Sequence changes in an antibody Fv against a Carboxydothermus glutamine amidotransferase type-2 domain-containing protein

The target sequence, from this Carboxydothermus protein: MWIGHNGEMFNMDNVAKISSDIDEYHENFIASVYFITTAGEEIVFARRAFQNEYHAKRYIANVLEIVKSFLKASDLEIEIIKEAV

The starting Fv, with heavy (HC) and light (LC) variable domains: VH: EVQLVQSGAEVKKPGASVKVSCKASGYTFTYFMYHWVRQAPGQGLEWIGGIQVADGKPKYRQKFQGRVTMTADTSTSTVYMELSSLRSEDTAVYYCARPDYDEDEPIELWGLGVWGQGTLVTVSS VL: DVQVTQSPSSLSASVGDRVTITCRSSQSITDDNGQKFLSWYLHKPGKAPQLLIYEASNRASGVPDRFSGSGSGTDFTLTISSLQPEDFATYYCMQSLEMPYTFGQGTKVEIK

In silico complex, binder last:
Amino acid sequence: MWIGHNGEMFNMDNVAKISSDIDEYHENFIASVYFITTAGEEIVFARRAFQNEYHAKRYIANVLEIVKSFLKASDLEIEIIKEAV
Amino acid sequence: EVQLVQSGAEVKKPGASVKVSCKASGYTFTYFMYHWVRQAPGQGLEWIGGIQVADGKPKYRQKFQGRVTMTADTSTSTVYMELSSLRSEDTAVYYCARPDYDEDEPIELWGLGVWGQGTLVTVSS
Amino acid sequence: DVQVTQSPSSLSASVGDRVTITCRSSQSITDDNGQKFLSWYLHKPGKAPQLLIYEASNRASGVPDRFSGSGSGTDFTLTISSLQPEDFATYYCMQSLEMPYTFGQGTKVEIK
């Protein structure tokens, strides 16, 4: 399954884990959501700097909802196919 | 409505201190860093510092370190900037500001979109 | 510290003119993720500064589409496609990659 974000497409077939963190750098809060492949490579899905940690946390939550929406849409397609058959 | 309302103009003598207030209204006060920017007559805009309300931690431009104190009062949704040991070159309009916020994409933007009306501080003998 | 320098320091223009103002930083203010820490402000005497452009190219809410921003790395541009009477003001860029935040020296746009 392929998912898109910020003009890039990501192949989810080889993703072992979806992870997130907030790092503090130059007094900024760097919110990241990344995929870890079955080969152990980290692939950045989304990353953005914020002045306030609340907004960094909110960004992560919003990005994860986007990923969940793609996963739910895939699950919905499976359920619809089963019902049609 | 999002507003930043500052205290009124001040006239001070050299060596005195001034404390300018900036009251926020219309949303959650603790979700932003509040910045102070000044403009001396005939000069450009100068960033002084800012305060992260959530943890009460300020950051200051080095040239003001030791003379400026920024604080926040969550009970009144007000930030303060106190500048001590005033000099004639501290005569300026002082503004508070915070980042803009896109309510449709509930996300903090990298630009100071909300400003107070300014507080004139005049330092004269 | 990151310094930003504007060009020109002032200009004279007529209503309807295309105006271009540049801002150059002493180091890149675009991070590895492509986020650009450059904003543009309009300032008139007796009024608070007004945000025009954030993150180099995005118009703030309520800003007319005659204002546009572009650039990356160290070089940024504000363009006013057709100058209006209310646009005669001083314009500032500001970098916010790292503190202390720094403004350009300003560009005064005056009536010719």

The site on the target spans strand residues Tyr25, Asn28, Ile30 and Arg47 to Phe50, loop residues His26, Glu27, Gln51 and Asn52, and helical residues Tyr54, His55, Arg58, Tyr59 and Asn62. In the starting model, CDR-H3 lies across Arg48 to Gln51 and reaches the helical surface. CDR-H1 and CDR-H2 gather around Gln51 and Asn52, while the LC meets His26 to Asn28 and Arg47 to Ala49.

Antibody residues are marked HC or LC and numbered sequentially along each chain, not by an antibody scheme; unmarked residues are the target's. Each mutant is made from and compared with the template, meaning the best design so far. All structures are predicted, and the effect of each change is inferred from a computed assessment of the interface, not measured.

1. Changing HC histidine 35 to serine and LC glutamine 35 to aspartate gives a far weaker predicted binder than the template. In the template, HC His35 hydrogen bonds to Gln51, and LC Gln35 rests on Ala49 and bonds to its backbone. The mutant cannot be placed reliably on the target, so its contacts are unknown. Both new side chains are shorter and may fall short of these partners, but their separate effects cannot be told apart. Neither change is kept.

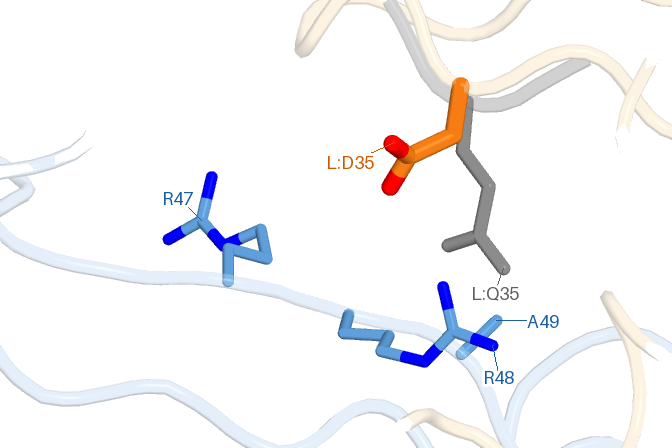
LC glutamine 35 to aspartate, with the mutant laid onto the template's pose, the old side chain gray, the new one orange, and target Arg47, Arg48 and Ala49 blue. Throughout, dashed lines are the polar contacts of just the one model drawn; some don't hold up in repeat predictions, and the text doesn't count them.

2. With HC tyrosine 31 changed to aspartate, affinity is estimated to be higher than the template's. This CDR-H1 residue retains its backbone hydrogen bond to Asn52 and its packing against Tyr54, and trades a backbone bond to His55 for packing. In CDR-H3, HC Tyr101 gains a bond to Arg58, and HC Glu105 and HC Pro106 reach Asn62, although bonds from HC Gln52 to Asn52 and LC Leu97 to Asn28 are lost. The smaller side chain may let the HC settle better against the helical surface. This mutant becomes the template.

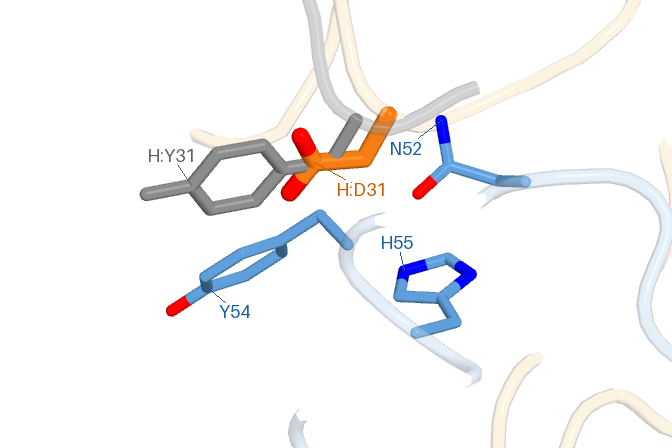
HC tyrosine 31 to aspartate, beside target Asn52, Tyr54 and His55.

3. When HC isoleucine 107 is changed to leucine, predicted binding worsens. Both isomers pack from CDR-H3 against Arg48, Phe50 and Tyr59, but the mutant loses the packing of HC Asp31 with His55 and HC Lys59 with Glu27. Leucine branches one carbon farther from the backbone, so the difference in shape may shift how the Fv sits. Isoleucine stays.

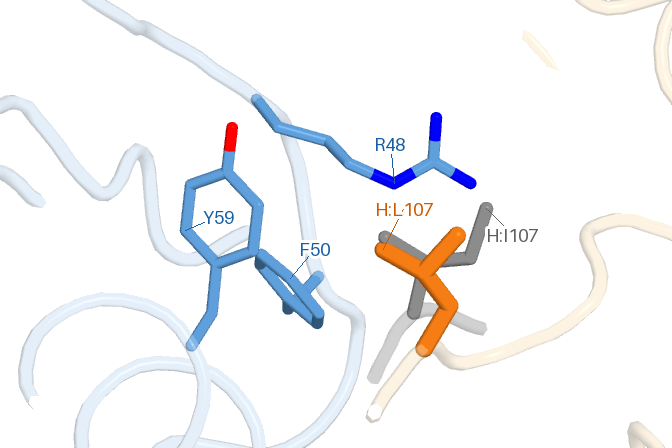
HC isoleucine 107 to leucine, among target Arg48, Phe50 and Tyr59.

4. Changing HC glutamate 103 to valine makes for a worse binder in the prediction. The glutamate, in CDR-H3, forms a salt bridge with Arg58, whereas the short, uncharged valine finds no lasting partner. Loss of the charge pair is the likely cost, and glutamate is retained.

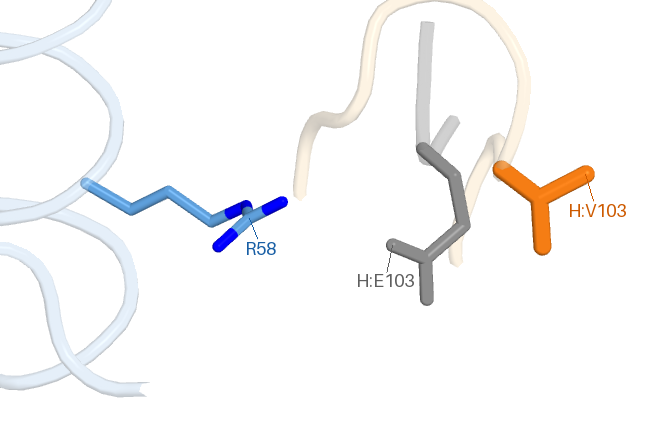
HC glutamate 103 to valine, with target Arg58.

5. With HC threonine 30 changed to valine, modelled binding resembles that of the template. Either residue at this CDR-H1 position only grazes Asn52. The two are similar in shape, and the threonine hydroxyl appears to add little. The template is unchanged.

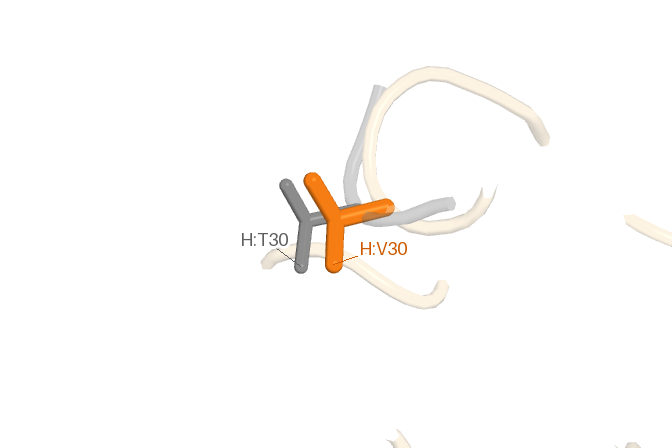
HC threonine 30 to valine, with no target residue near enough to draw.

6. HC glutamate 105 to arginine is, by prediction, a neutral change. This CDR-H3 residue bonds to Asn62 through its backbone before and after, which probably explains why reversing its charge is tolerated. HC Asp31 gains a backbone bond to His55 without evident benefit. The change is not carried forward.

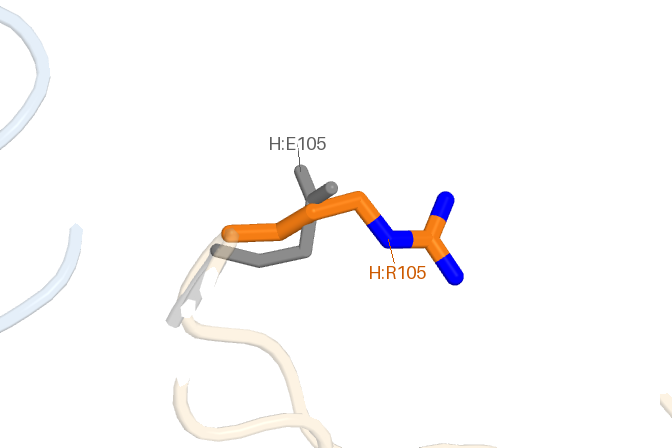
HC glutamate 105 to arginine, with no target residue close enough to show.

7. Changing HC alanine 54 to aspartate and LC aspartate 31 to leucine gives a stronger predicted binder than the template. In CDR-H2, HC Ala54 only brushes Asn52, whereas aspartate hydrogen bonds to it. In CDR-L1, LC Asp31 has no stable contact, whereas leucine lays a nonpolar side chain against Tyr25. LC Asp32 also gains a salt bridge with Arg47, and LC Leu97 recovers its backbone bond to Asn28. Either change could contribute, and both enter the template.

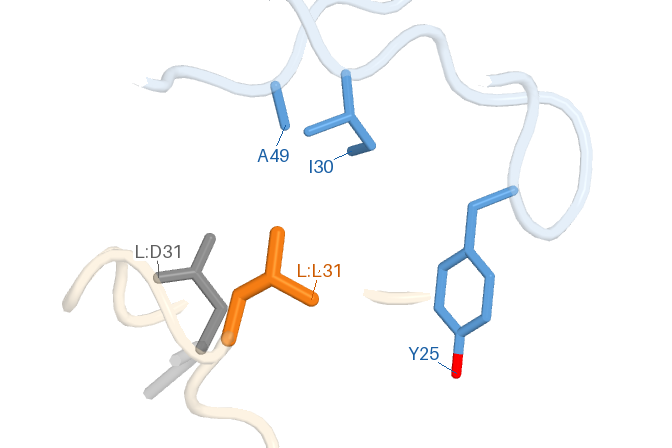
LC aspartate 31 to leucine, near target Tyr25, Ile30 and Ala49.

8. With HC proline 106 changed to glutamate and HC tryptophan 110 to proline, affinity is estimated to be far lower than the template's. Both lie in CDR-H3. HC Trp110 spreads over Asn28, Ala49, Phe50 and Gln51 and bonds to the Ala49 backbone, while proline there scarcely reaches Arg48. HC Glu106 replaces packing against Arg58, Tyr59 and Asn62 with a salt bridge to Arg58 and a bond to Asn62, and HC Tyr101 loses its hold on Arg58. Removal of the broad indole ring is a plausible cause, though this double mutant cannot isolate it. Both changes are dropped.

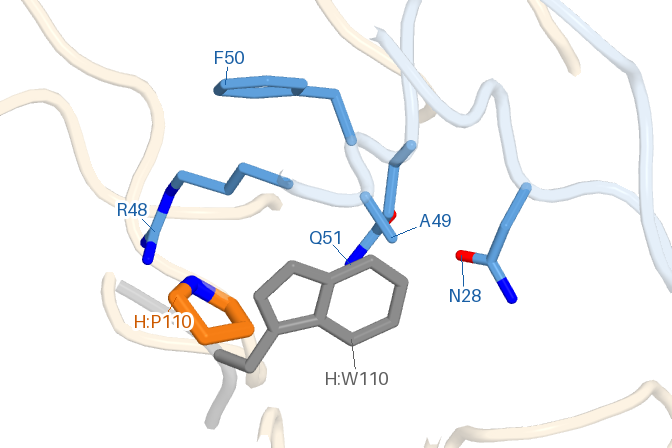
HC tryptophan 110 to proline, with target Asn28 and Arg48 to Gln51.

9. When LC isoleucine 29 is changed to valine, predicted binding holds. Neither side chain at this CDR-L1 position keeps contact with the target, so trimming one carbon presumably matters little. The backbone bond from HC Asp31 to His55 appears again, and the template stays as it is.

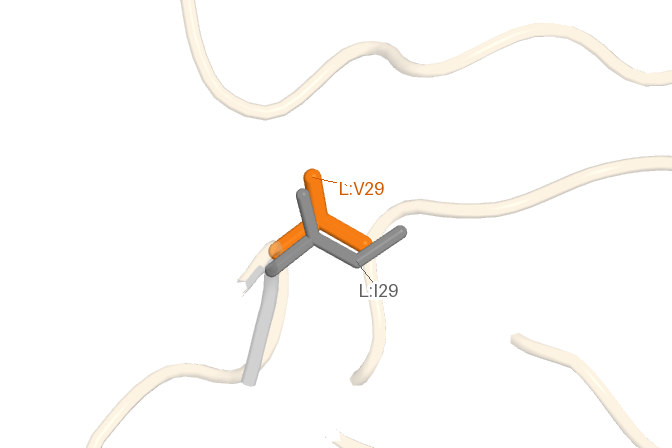
LC isoleucine 29 to valine, with no target residue within drawing distance.

10. Changing HC isoleucine 107 to aspartate is expected to make a far worse binder. Aspartate still lies against Arg48 and adds a salt bridge with it, but gives up Phe50 and Tyr59, and HC Pro106 also leaves Tyr59. A charge pair apparently cannot repay the loss of nonpolar contact with this aromatic patch. Taken with the leucine mutant, this suggests that both hydrophobicity and shape count here. Isoleucine is kept.

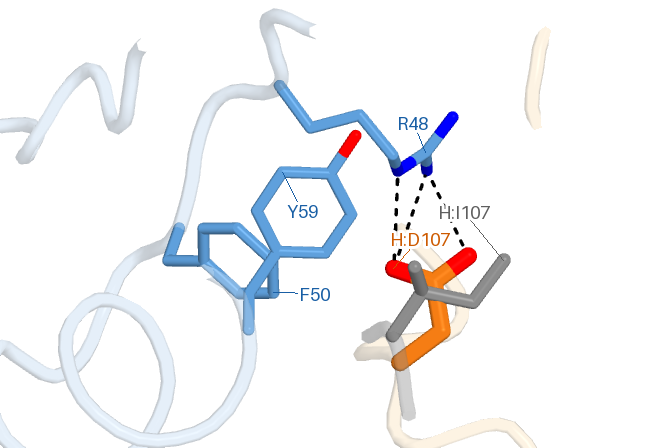
HC isoleucine 107 to aspartate, among target Arg48, Phe50 and Tyr59.

11. With HC proline 99 changed to isoleucine, modelled binding surpasses that of the template. Proline, near the start of CDR-H3, makes only glancing contact with Gln51, while isoleucine packs against it. The larger side chain probably fills spare room, and removing proline may also relax the backbone. The gain comes despite lost packing of HC Tyr101 with Arg58 and HC Pro106 with Tyr59. This mutant becomes the template.

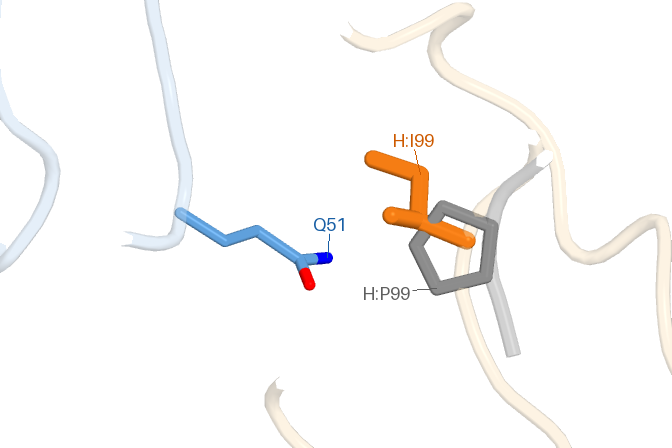
HC proline 99 to isoleucine, beside target Gln51.

12. LC glutamate 98 to lysine is computed to be a neutral change. The glutamate, in CDR-L3, both packs against His26 and hydrogen bonds to it, and lysine keeps only the packing. That bond therefore seems to be worth little. The template retains glutamate.

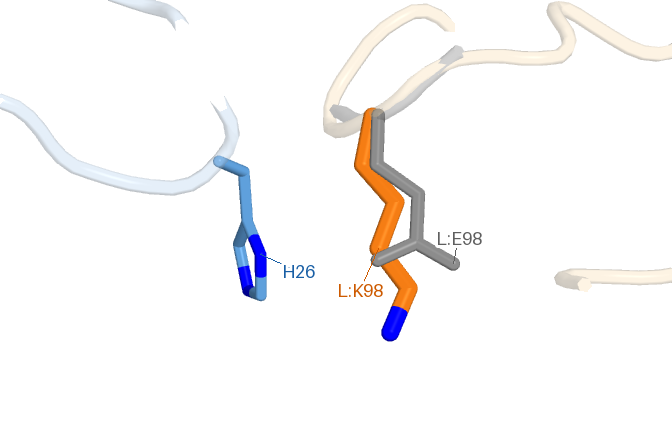
LC glutamate 98 to lysine, beside target His26.

13. Changing LC methionine 99 to arginine gives a binder predicted to be about as effective as the template. Methionine at this CDR-L3 position hardly meets Glu27, whereas arginine forms a salt bridge with it. Meanwhile HC Gln52 loses the bonds it makes in the current template to Asn52 and the Gln51 backbone. Gain and loss may cancel, and the change is not adopted.

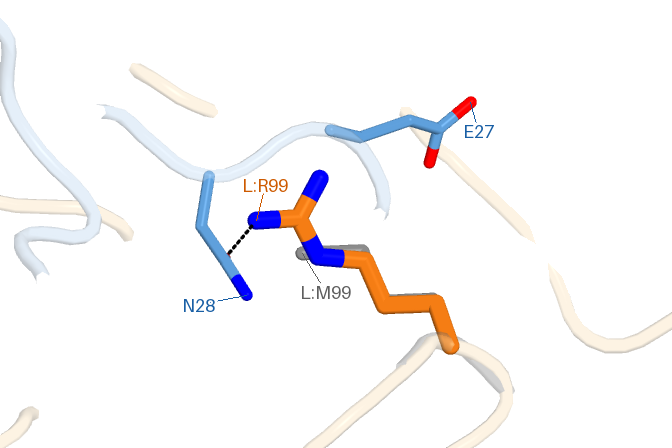
LC methionine 99 to arginine, near target Glu27 and Asn28.

14. With HC proline 106 changed to arginine, affinity is estimated to be close to the template's. Arginine preserves the packing against Arg58 and Asn62, although it brings a positive charge near that of Arg58. Its flexibility and the surrounding water may soften the repulsion. Proline remains.

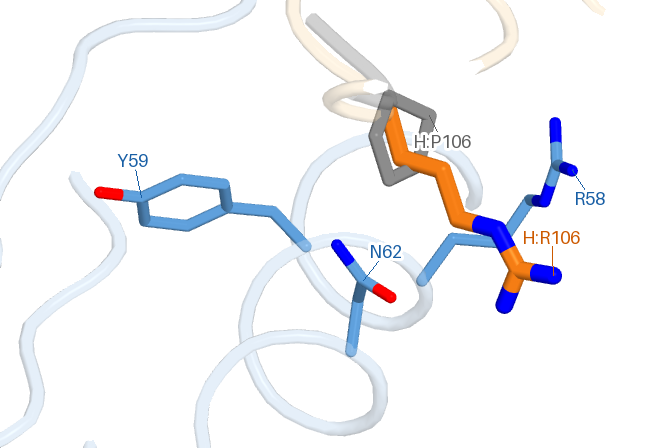
HC proline 106 to arginine, with target Arg58, Tyr59 and Asn62.

15. When HC tyrosine 101 is changed to glutamine, predicted binding worsens sharply. The tyrosine lies against His55 and hydrogen bonds to Arg58, while glutamine only bonds to His55. The losses spread along CDR-H3: the salt bridge from HC Glu103 to Arg58 breaks, and HC Glu105 and HC Pro106 lose their contacts with Asn62. The aromatic ring thus appears to brace this part of the loop against the helical surface. Tyrosine is retained.

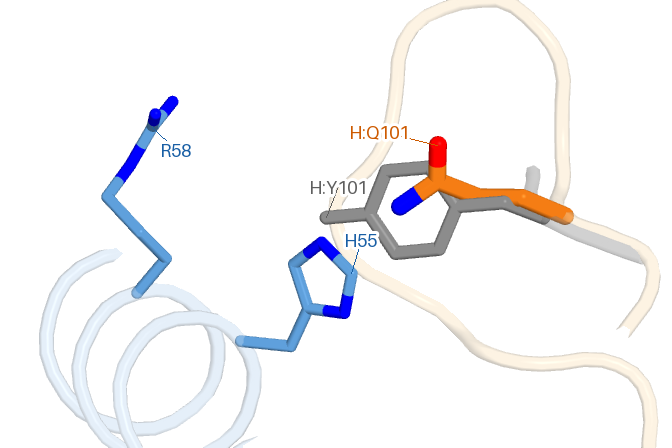
HC tyrosine 101 to glutamine, beside target His55 and Arg58.

16. Changing HC proline 106 to serine makes for an essentially unchanged binder in the prediction. Packing against Arg58 and Asn62 gives way to faint contact with these and with Phe50, His55 and Tyr59. Since both small serine and large arginine are tolerated, the proline's packing probably contributes little. The template stands.

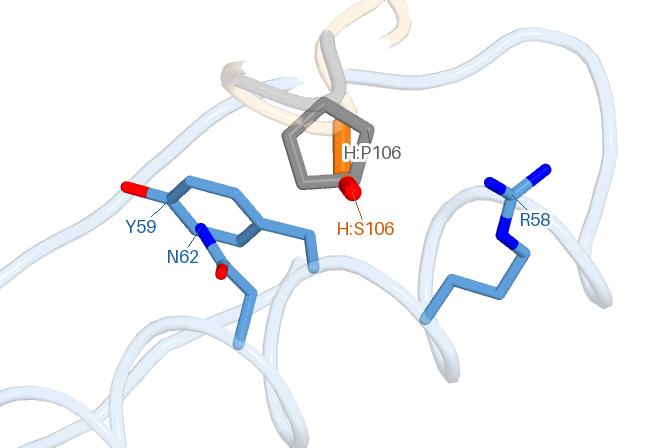
HC proline 106 to serine, with target Arg58, Tyr59 and Asn62.

The best design overall is mutant 11, which carries HC tyrosine 31 to aspartate, HC alanine 54 to aspartate, HC proline 99 to isoleucine and LC aspartate 31 to leucine. It is predicted to bind far better than the starting Fv, and its interface is modelled with confidence.

Its sequence: VH: EVQLVQSGAEVKKPGASVKVSCKASGYTFTDFMYHWVRQAPGQGLEWIGGIQVDDGKPKYRQKFQGRVTMTADTSTSTVYMELSSLRSEDTAVYYCARIDYDEDEPIELWGLGVWGQGTLVTVSS VL: DVQVTQSPSSLSASVGDRVTITCRSSQSITLDNGQKFLSWYLHKPGKAPQLLIYEASNRASGVPDRFSGSGSGTDFTLTISSLQPEDFATYYCMQSLEMPYTFGQGTKVEIK

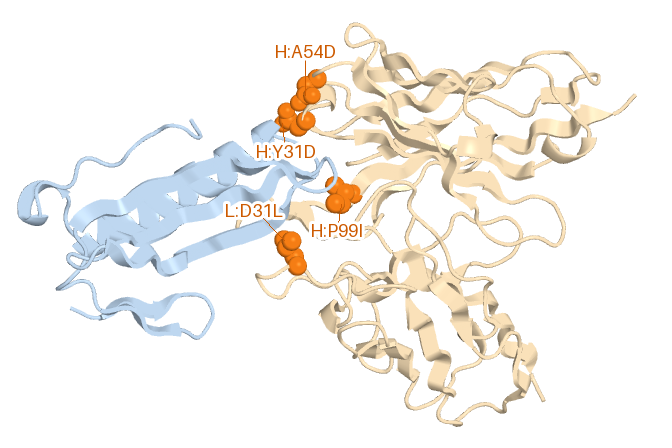
The whole final complex, with the target pale blue, the Fv pale orange and the side chains that differ from the start as orange spheres.

Against this target, the predictions favor a CDR-H3 that grips both the strand and helical surfaces. They call for an aromatic HC Tyr101 against His55 and Arg58, an acidic HC Glu103 opposite Arg58, a nonpolar, beta-branched HC Ile107 by Arg48 and Tyr59, and the bulk of HC Ile99 against Gln51. HC Glu108 also lies at the heart of the modelled interface, though no mutant tests it. In CDR-H1, aspartate is preferred to tyrosine at HC position 31.

Other preferences rest on paired changes. The predictions favor a hydrogen-bonding HC Asp54 at Asn52 together with a nonpolar LC Leu31 at Tyr25. They also favor keeping the large ring of HC Trp110 over Ala49 to Gln51, and the polar HC His35 and LC Gln35 within reach of Gln51 and the Ala49 backbone, respectively.

HC positions 30, 105 and 106 and LC positions 29, 98 and 99 accept the single changes tried, with no predicted gain. The main thing to avoid is giving up fitted aromatic or nonpolar packing at HC positions 101 and 107 for a polar side chain, even one that forms a new hydrogen bond or salt bridge.